Side-chain swaps in a minibinder against a Sphingobium DUF2730 family protein

A lone tyrosine lies near the C-terminal end of the target, a DUF2730 family protein from Sphingobium, in a helical stretch that mixes aliphatic and charged residues. The sequence used may represent one domain of the protein. All structures and binding effects described here were computed, and none was measured.

Target sequence: MSSGGAFPAILALMLSAANMLWTWHAKSQSAAADRVKKVEEGQGELENRVLKLEADFRHLPTKEDLSAVSLQVERVLGKVSKQESEITSVARTVNRIDDYLREKA

Starting binder sequence: MIEVLEEAEKRLKKPIKPLKKQMKRLTKNFVKASSSSSSSDEELPDLILFSIAFFLLVMPIQEAENNIEELEELREEVEELEKRA

Backbone model:
Amino acid sequence: MSSGGAFPAILALMLSAANMLWTWHAKSQSAAADRVKKVEEGQGELENRVLKLEADFRHLPTKEDLSAVSLQVERVLGKVSKQESEITSVARTVNRIDDYLREKA
Amino acid sequence: MIEVLEEAEKRLKKPIKPLKKQMKRLTKNFVKASSSSSSSDEELPDLILFSIAFFLLVMPIQEAENNIEELEELREEVEELEKRA
């Protein structure tokens, strides 16, 4: 059975995934370190801190700050819990595929 | 609050190393299976399975690293708030 459309599509998908993974890894190391370091130290952080201190002096919204952070913490913890479950499921599925490939070898 | 964030970070970092190790093992097994190939029908399903498994491993590693970055940002914010309090 010849299916001319499936082979190129699967190959292209696999190459795209590999390329994206390598590009993402390389970009994360070199580009992010260079740009983030310069921008964060030189431009935004100091001014942001000064504005925040002035607001705190006039009106100390400690409760509001804690509420906002607590919501974000709970949101991220929920994401972490979901991620742990997904990792466990993926590991099981990959183990089955790995066992299959090992048996054929 | 910082303790909770550190624990969550540890829980995400813990499986990254075994996942990368499993990815190496999967690749090694695929190369072995490819070297001893028996027919073209078997080679296509094996390539599809390898691609699915490889992609399945990459996705959670990438998501875990992103979530770790979010946790680090939140930890810094919590540390600032504790410092002010």

The binder had 85 residues, mostly in two helices, and at the outset it could not be placed reliably on the target. Each design was compared with the parent sequence, meaning the best one found up to that point. All swaps were made in the binder.

Design 1. Swapping Ser36 to Thr, Glu77 to Arg and Glu80 to Asp was predicted to be neutral. The reversed charge at position 77 and the two conservative changes left the binder without a dependable placement, and the parent sequence was kept.

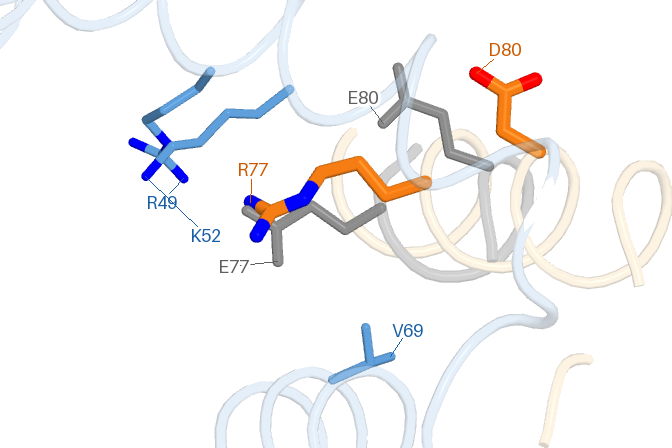
Glu77 to Arg and Glu80 to Asp near target Arg49, Lys52 and Val69, with old side chains in gray, new ones in orange and target residues in blue. Throughout, dashed lines are the polar contacts of just the one model drawn; some don't hold up in repeat predictions, and the text doesn't count them.

Design 2. With Leu5 to Ala, Leu71 to Met and Glu77 to Gln, computed binding went down. Trimming a leucine to alanine removes hydrophobic surface, which may have mattered, but neither model was certain enough for contacts to explain the loss. The swaps were discarded.

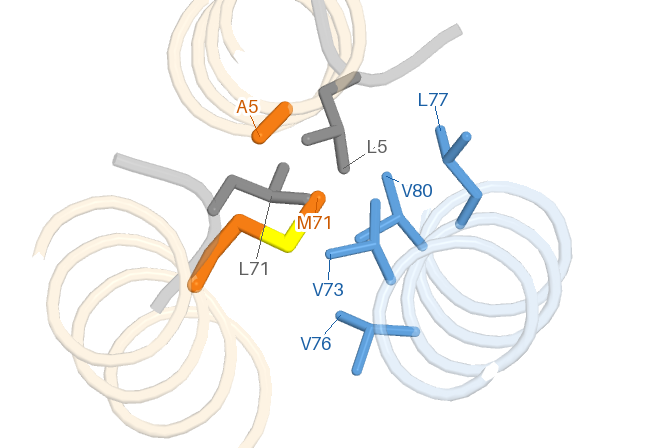
Leu71 to Met and Leu5 to Ala beside target Val73, Val76, Leu77 and Val80.

Design 3. Lys32 to Tyr, Ser36 to Arg and Leu44 to Gln left computed binding about level. An aromatic ring and a relocated positive charge in the first helix, with a more polar residue in the second, did not settle the binder's position. None was retained.

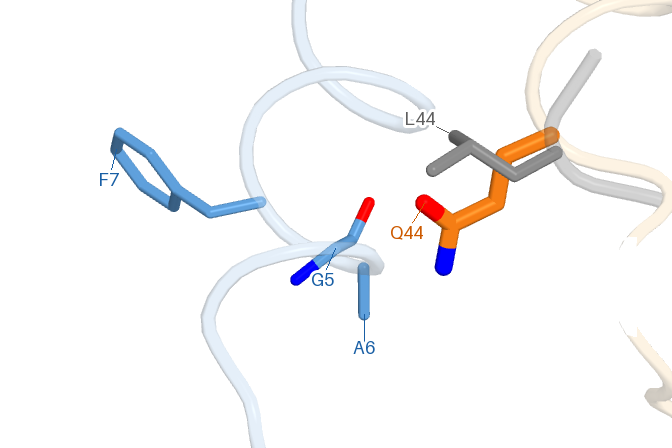
Leu44 to Gln near target Gly5, Ala6 and Phe7.

Design 4. Glu65 to Asp and Leu71 to Ile were together predicted to be neutral. Both second-helix swaps preserved chemical character, one shortening an acid and the other moving a branch point. The placement stayed uncertain and the parent sequence stood.

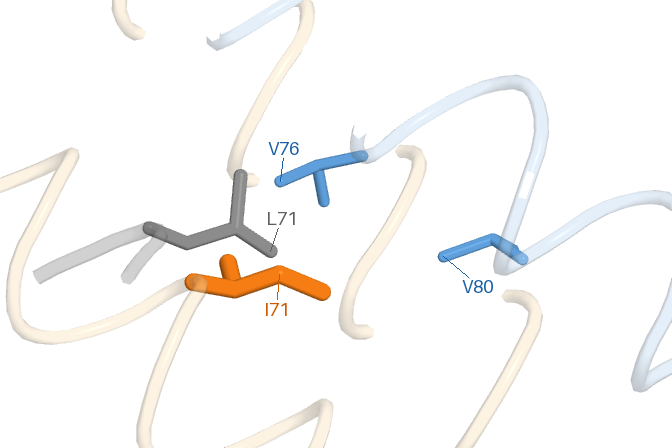
Leu71 to Ile beside target Val76 and Val80.

Design 5. The combination of Asp46 to Ala, Leu74 to Val and Glu80 to Ala had little effect on computed binding. Removing two acids and shrinking a leucine in the second helix produced no defined interface, and the swaps were dropped.

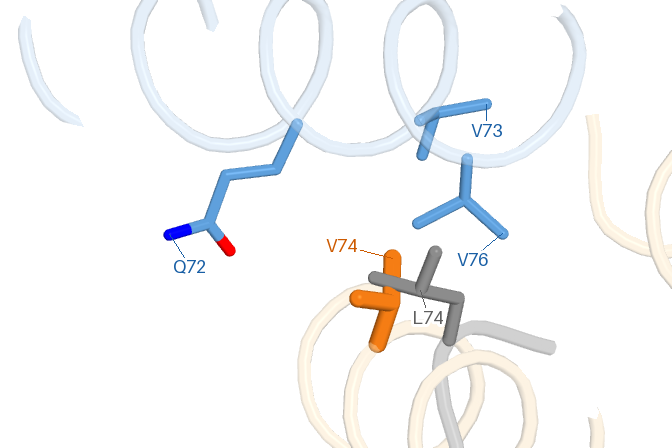
Leu74 to Val beside target Gln72, Val73 and Val76.

Design 6. When Asp46 to Ala was paired with Arg84 to Ala, computed binding again held steady. The pair removed opposite charges from the two ends of the second helix without resolving where the binder sat, and it was not kept.

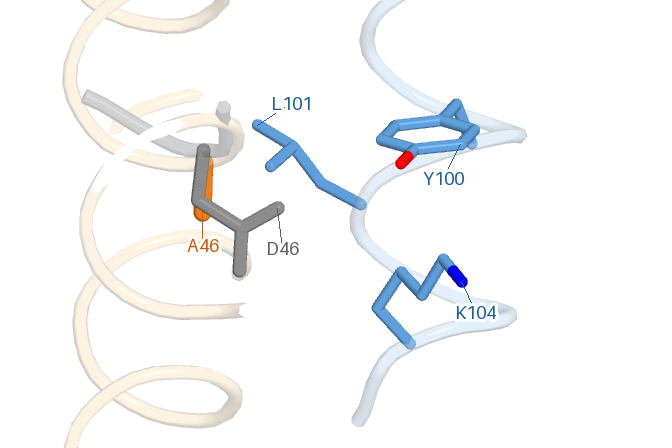
Asp46 to Ala near target Tyr100, Leu101 and Lys104.

Design 7. Asn29 to Asp, Gln62 to Glu and Arg84 to Ala were predicted to leave binding essentially unchanged. All three made the binder more negative, but no reliable contacts emerged, and the parent sequence remained.

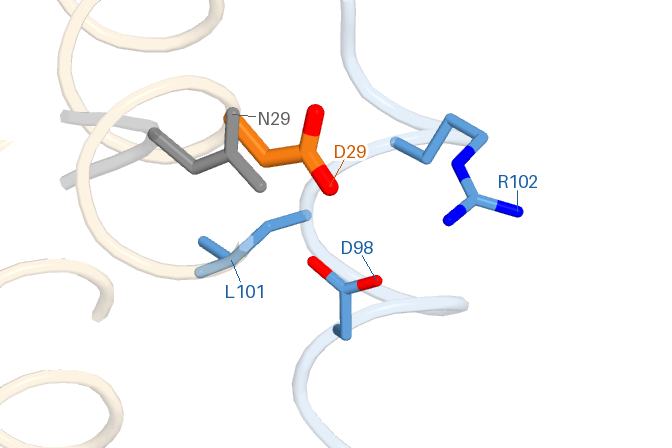
Asn29 to Asp near target Asp98, Leu101 and Arg102.

Design 8. Gln22 to Asn, Phe30 to Tyr and Gln62 to Glu made no appreciable difference to computed binding. A shorter amide, an added hydroxyl and a new acid still left the complex poorly defined, so these swaps were set aside.

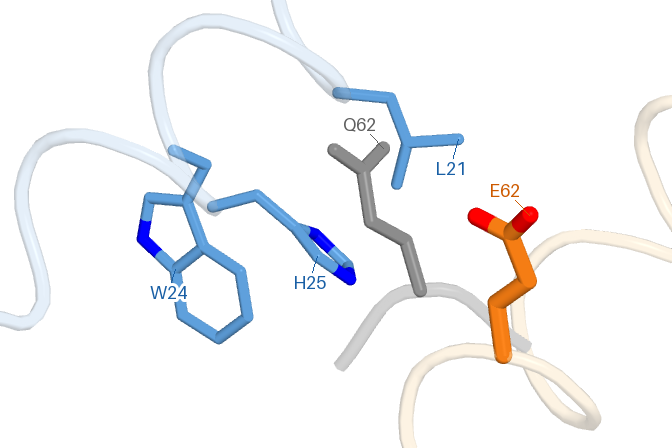
Gln62 to Glu near target Leu21, Trp24 and His25.

Design 9. For Ala33 to Leu, Leu44 to Gly and Leu71 to Ile, the predicted effect was neutral. Hydrophobic bulk was added to the first helix and taken from the second, with no trustworthy placement before or after. The starting sequence remained the parent.

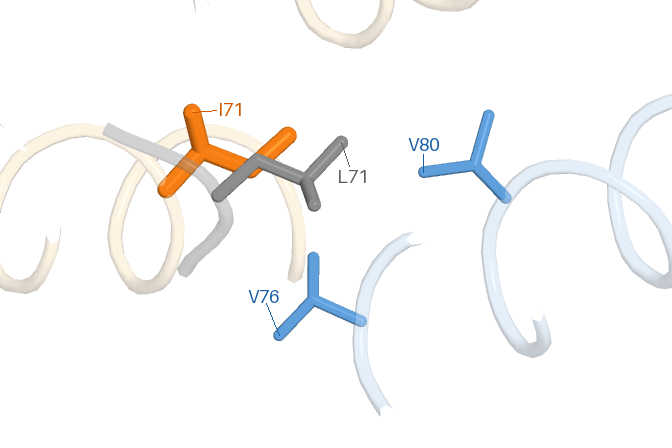
Leu71 to Ile with target Val76 and Val80.

Design 10. Asn29 to Asp and Ser36 to Lys were predicted to boost binding. The binder now took up a defined position, with these first-helix residues against the target's C-terminal end. Binder Asp29 lay against target Arg102 and formed a salt bridge with it, although it also came close to the like charge of target Asp98. Binder Lys36 rested on target Ala105.

The salt bridge plausibly helped fix the register of the helices. However, Asp29 had given no gain alongside other swaps in design 7, so it could not be credited alone. This design became the parent sequence.

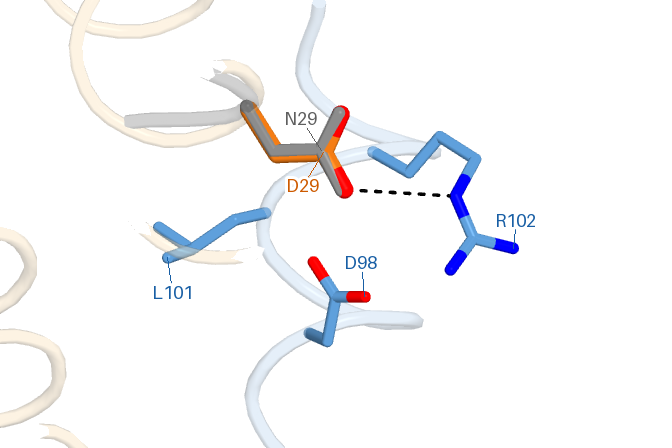
Asn29 to Asp beside target Asp98, Leu101 and Arg102, with the old binder laid onto the new pose.

Design 11. After Leu26 to Arg and Asp29 to Ala, the modelled interface deteriorated, and the binder lost its defined position. In the parent sequence, binder Leu26 had contacted target Val94 and Asp98, while binder Asp29 paired with target Arg102. Placing a charge against a valine and deleting the salt bridge could each have contributed. Both swaps were rejected.

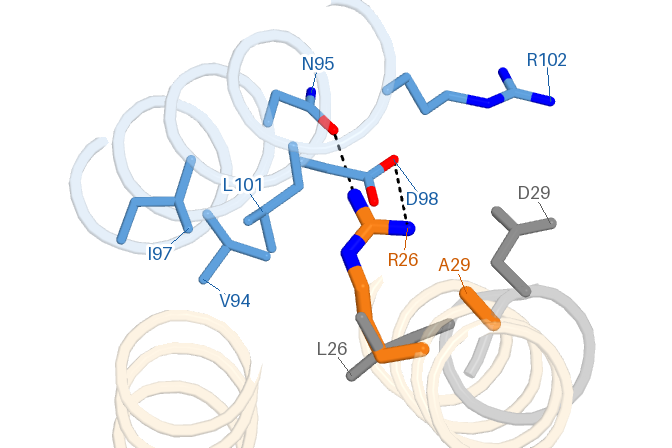
Leu26 to Arg and Asp29 to Ala near target Val94, Asn95, Ile97, Asp98, Leu101 and Arg102.

Design 12. Asp46 to Ile, Asn67 to Ile and Glu77 to Ile raised computed binding. Binder Asp46 had made a hydrogen bond to target Tyr100 and a salt bridge with target Lys104; the isoleucine gave up both but kept contact with target Leu101 and Lys104. Position 67 exchanged a hydrogen bond to target Gln83 for packing against target Lys79 and Gln83. Binder Ile77 settled onto target Val69, which the glutamate had only grazed.

Elsewhere, binder Ala8, Leu12 and Ala33 gained contacts while binder Arg11, Phe30 and Lys32 each lost one. Nonpolar contact along the second helix, including with the aliphatic stems of the target's lysines, apparently outweighed the lost polar bonds. All three swaps were carried forward.

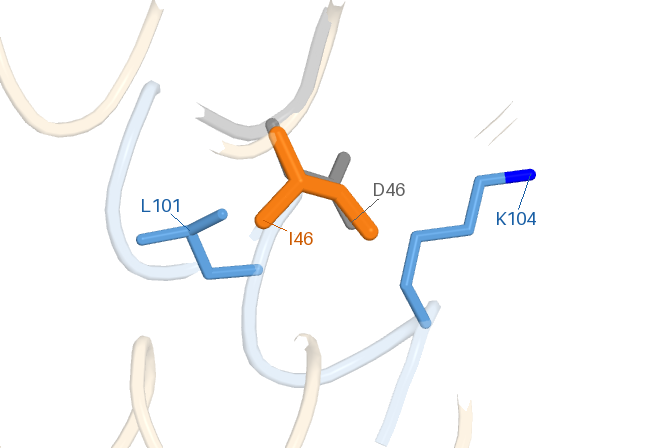
Asp46 to Ile beside target Leu101 and Lys104, with the old binder laid onto the new pose.

Design 13. Leu19 to Val, Phe50 to Ile and Arg84 to Lys were predicted to be deleterious. The shorter binder Val19 only brushed target Ile87 and Ala91, whereas the leucine had packed against Ile87. Position 50 moved from target Met14 to target Leu101, and binder Lys84 did not maintain the arginine's contact with target Pro61. The binder also shifted, separating its Leu26 from target Val94 and Asp98 and its Arg11 from target Glu84. The smaller side chains seemed to hold the register less well, and the parent sequence was kept.

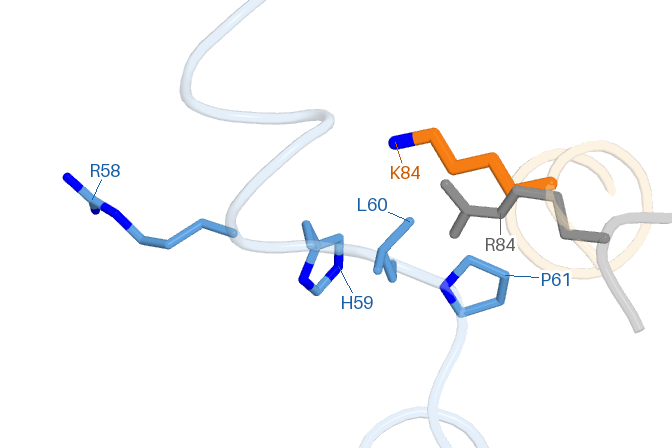
Arg84 to Lys near target Arg58, His59, Leu60 and Pro61.

Design 14. Swapping Asp29 to Arg and Lys36 to Tyr was predicted to diminish binding. The model no longer placed the binder reliably. The parent's Asp29 had bridged to target Arg102, and its Lys36 had hydrogen-bonded to the backbone of target Ala105. An arginine at position 29 might have paired with target Asp98, but it could also have been repelled by Arg102. As in design 11, loss of the aspartate coincided with loss of the placement, though again with a second swap present. Neither change was kept.

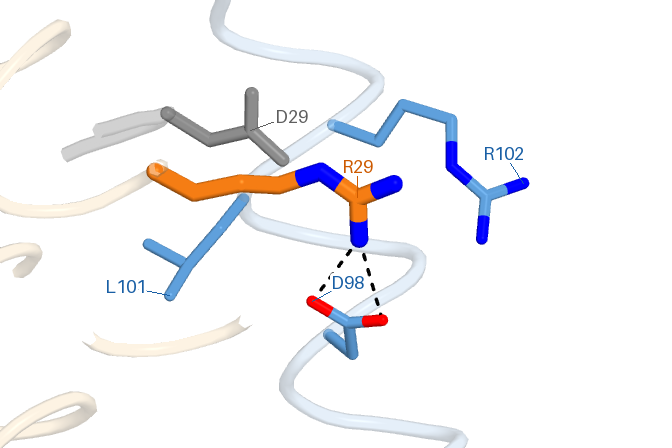
Asp29 to Arg near target Asp98, Leu101 and Arg102.

Design 15. Computed binding under Gln62 to Pro and Ala64 to Leu went down. Binder Gln62 had touched target Trp24 and His25, and the proline kept only Trp24. Binder Leu64 packed against target Gln83 and Ile87, where the alanine had just reached Gln83, and binder Leu56 met target Thr93. However, binder Pro60 lost both its backbone hydrogen bond to target Gln83 and its contact with target Val90, and binder Glu70 lost a salt bridge with target Arg75. A second proline in this stretch may have distorted the helix, or the leucine may have wedged it outward. The design was discarded.

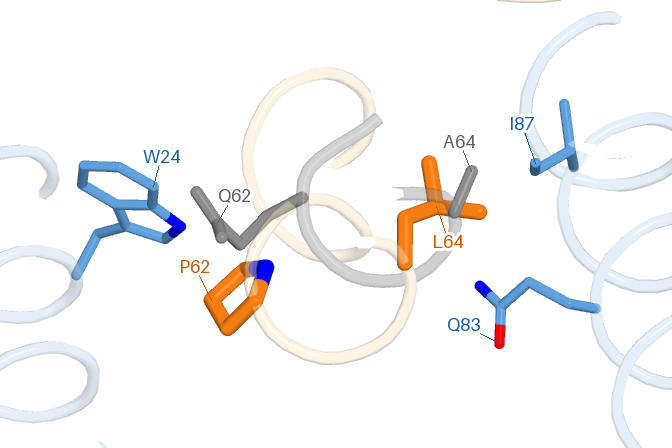
Gln62 to Pro and Ala64 to Leu beside target Trp24, Gln83 and Ile87, with the old binder laid onto the new pose.

Design 16. With Leu74 to Thr and Ala85 to Met, the modelled interface improved. Binder Leu74 had lain across target Gln72, Val73 and Val76. The smaller threonine kept Val73 and hydrogen-bonded to Gln72, suggesting that its methyl and hydroxyl groups suited this partly polar spot. At the binder's C-terminus, Met85 reached target Leu66, where the alanine had made no lasting contact, and binder Ile67 additionally met target Val80. Either swap could have supplied the gain, and both entered the parent sequence.

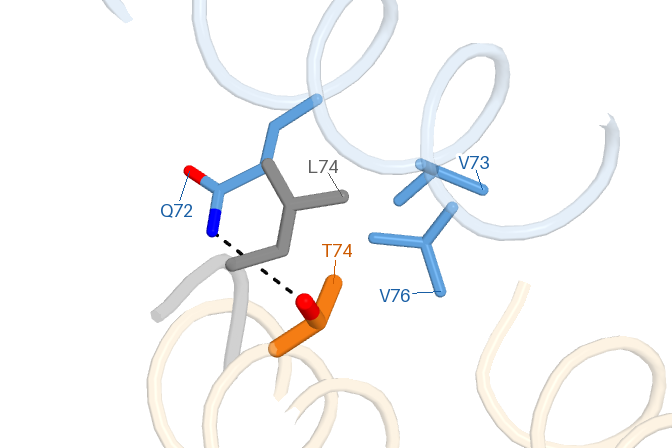
Leu74 to Thr beside target Gln72, Val73 and Val76.

Design 17. Ser51 to Met and Thr74 to Gln lowered computed binding. Binder Met51 found target Leu13, where the serine had no stable partner, and binder Met1 gained target Ser70. Binder Gln74, however, lost the hydrogen bond to target Gln72 and only skimmed that residue and target Val69, Val73 and Val76. Polarity alone was probably insufficient here, since the long, flexible amide did not reproduce the threonine's compact fit. The parent sequence was retained.

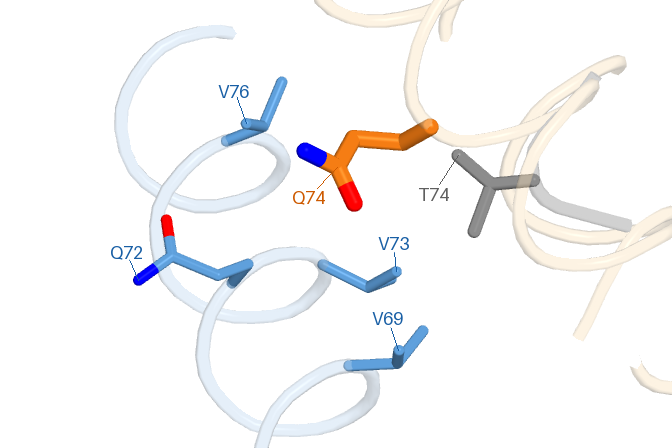
Thr74 to Gln beside target Val69, Gln72, Val73 and Val76.

Design 18. Gln22 to Leu, Pro60 to Ala and Ala64 to Ser were predicted to be beneficial. Binder Gln22 had hydrogen-bonded to target Asn95 and the backbone of target Ala91 while touching target Val94. The leucine dropped those bonds and packed against Val94 and Asn95. Binder Ala60 preserved the proline's backbone hydrogen bond to target Gln83 and its contact with target Val90, probably in a more regular helix. Binder Ser64 added a hydrogen bond to Gln83, which the alanine had scarcely reached.

Binder Ala33 and Leu49 also gained target Leu101 and Ile97, respectively, while binder Leu12 left target Val80 and binder Met59 left target Trp24. The swaps were not tested separately, and all three were carried forward.

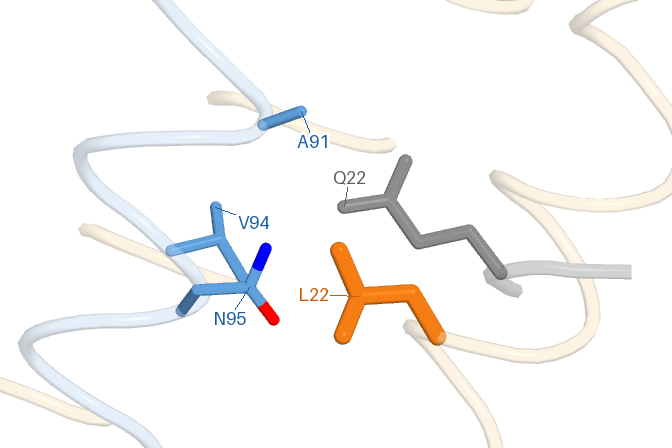
Gln22 to Leu beside target Ala91, Val94 and Asn95.

Design 19. Lys32 to Phe, Lys36 to Phe and Ile46 to Thr were predicted to diminish binding. Both phenylalanines lay on target Ala105, but position 36 lost the lysine's hydrogen bond to that residue's backbone. Binder Thr46 still touched target Leu101, with less nonpolar surface than isoleucine. Binder Glu42 gained a salt bridge with target Lys104, while binder Ala33 lost contact with target Leu101 and Lys104. The rings may have been too bulky for the end of the target helix, or the threonine too polar for Leu101. The swaps were not adopted.

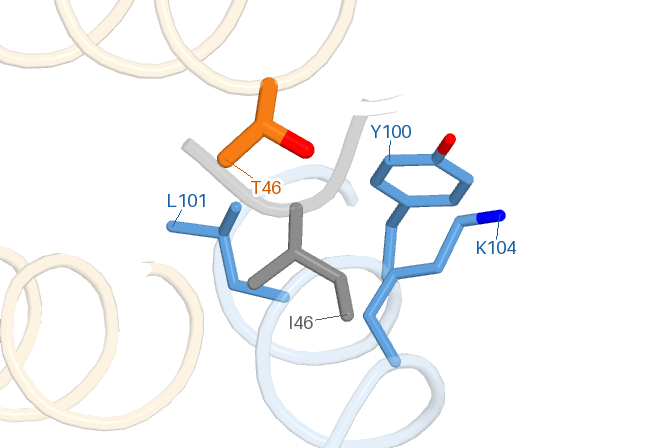
Ile46 to Thr near target Tyr100, Leu101 and Lys104.

Design 18 was the best overall, with far better predicted binding than the start and a confidently modelled interface. It carried the swaps from designs 10, 12, 16 and 18, although its Ile77 and Met85 were not among the contacts in the finished model.

Final binder sequence: MIEVLEEAEKRLKKPIKPLKKLMKRLTKDFVKASSKSSSSDEELPILILFSIAFFLLVMAIQESENIIEELEETREIVEELEKRM

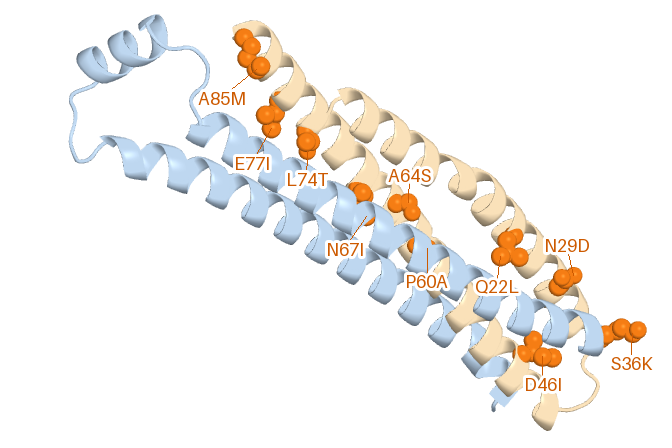
The whole final complex, with the target in pale blue, the binder in pale orange and side chains that differ from the start as orange spheres.

The predictions favored two binder helices running along the target's hydrophobic stripe, from Leu66 to Leu101, with mainly aliphatic side chains facing it. Binder Leu5, Ile67 and Leu71 covered the target's Val73, Val76, Leu77 and Val80 region, and binder Leu19 met target Ile87. Binder Leu22, Leu26, Ala53 and Leu57 surrounded target Val94, while binder Ile46 and Leu49 lay against target Leu101, Ile97 and Tyr100. Binder Leu47 and Phe54 reached target Ile10 and Met14.

At polar sites, the models favored an acid at binder position 29 for target Arg102, a lysine at 36 for the target's terminal backbone, and small hydroxyl side chains at 64 and 74 for target Gln83 and Gln72. Salt bridges from binder Arg11, Arg25, Glu70 and Arg84 to target Glu84, Asp98, Lys79 and Asp65, respectively, completed the interface.

Because swaps were always tested in groups, the cautions are inferences. The predictions weighed against removing or reversing the charge at binder position 29, charging position 26, shrinking positions 19 and 50, or adding a proline at 62. They also disfavored aromatic rings at 32 and 36, a polar residue at 46, and long side chains at 64 and 74.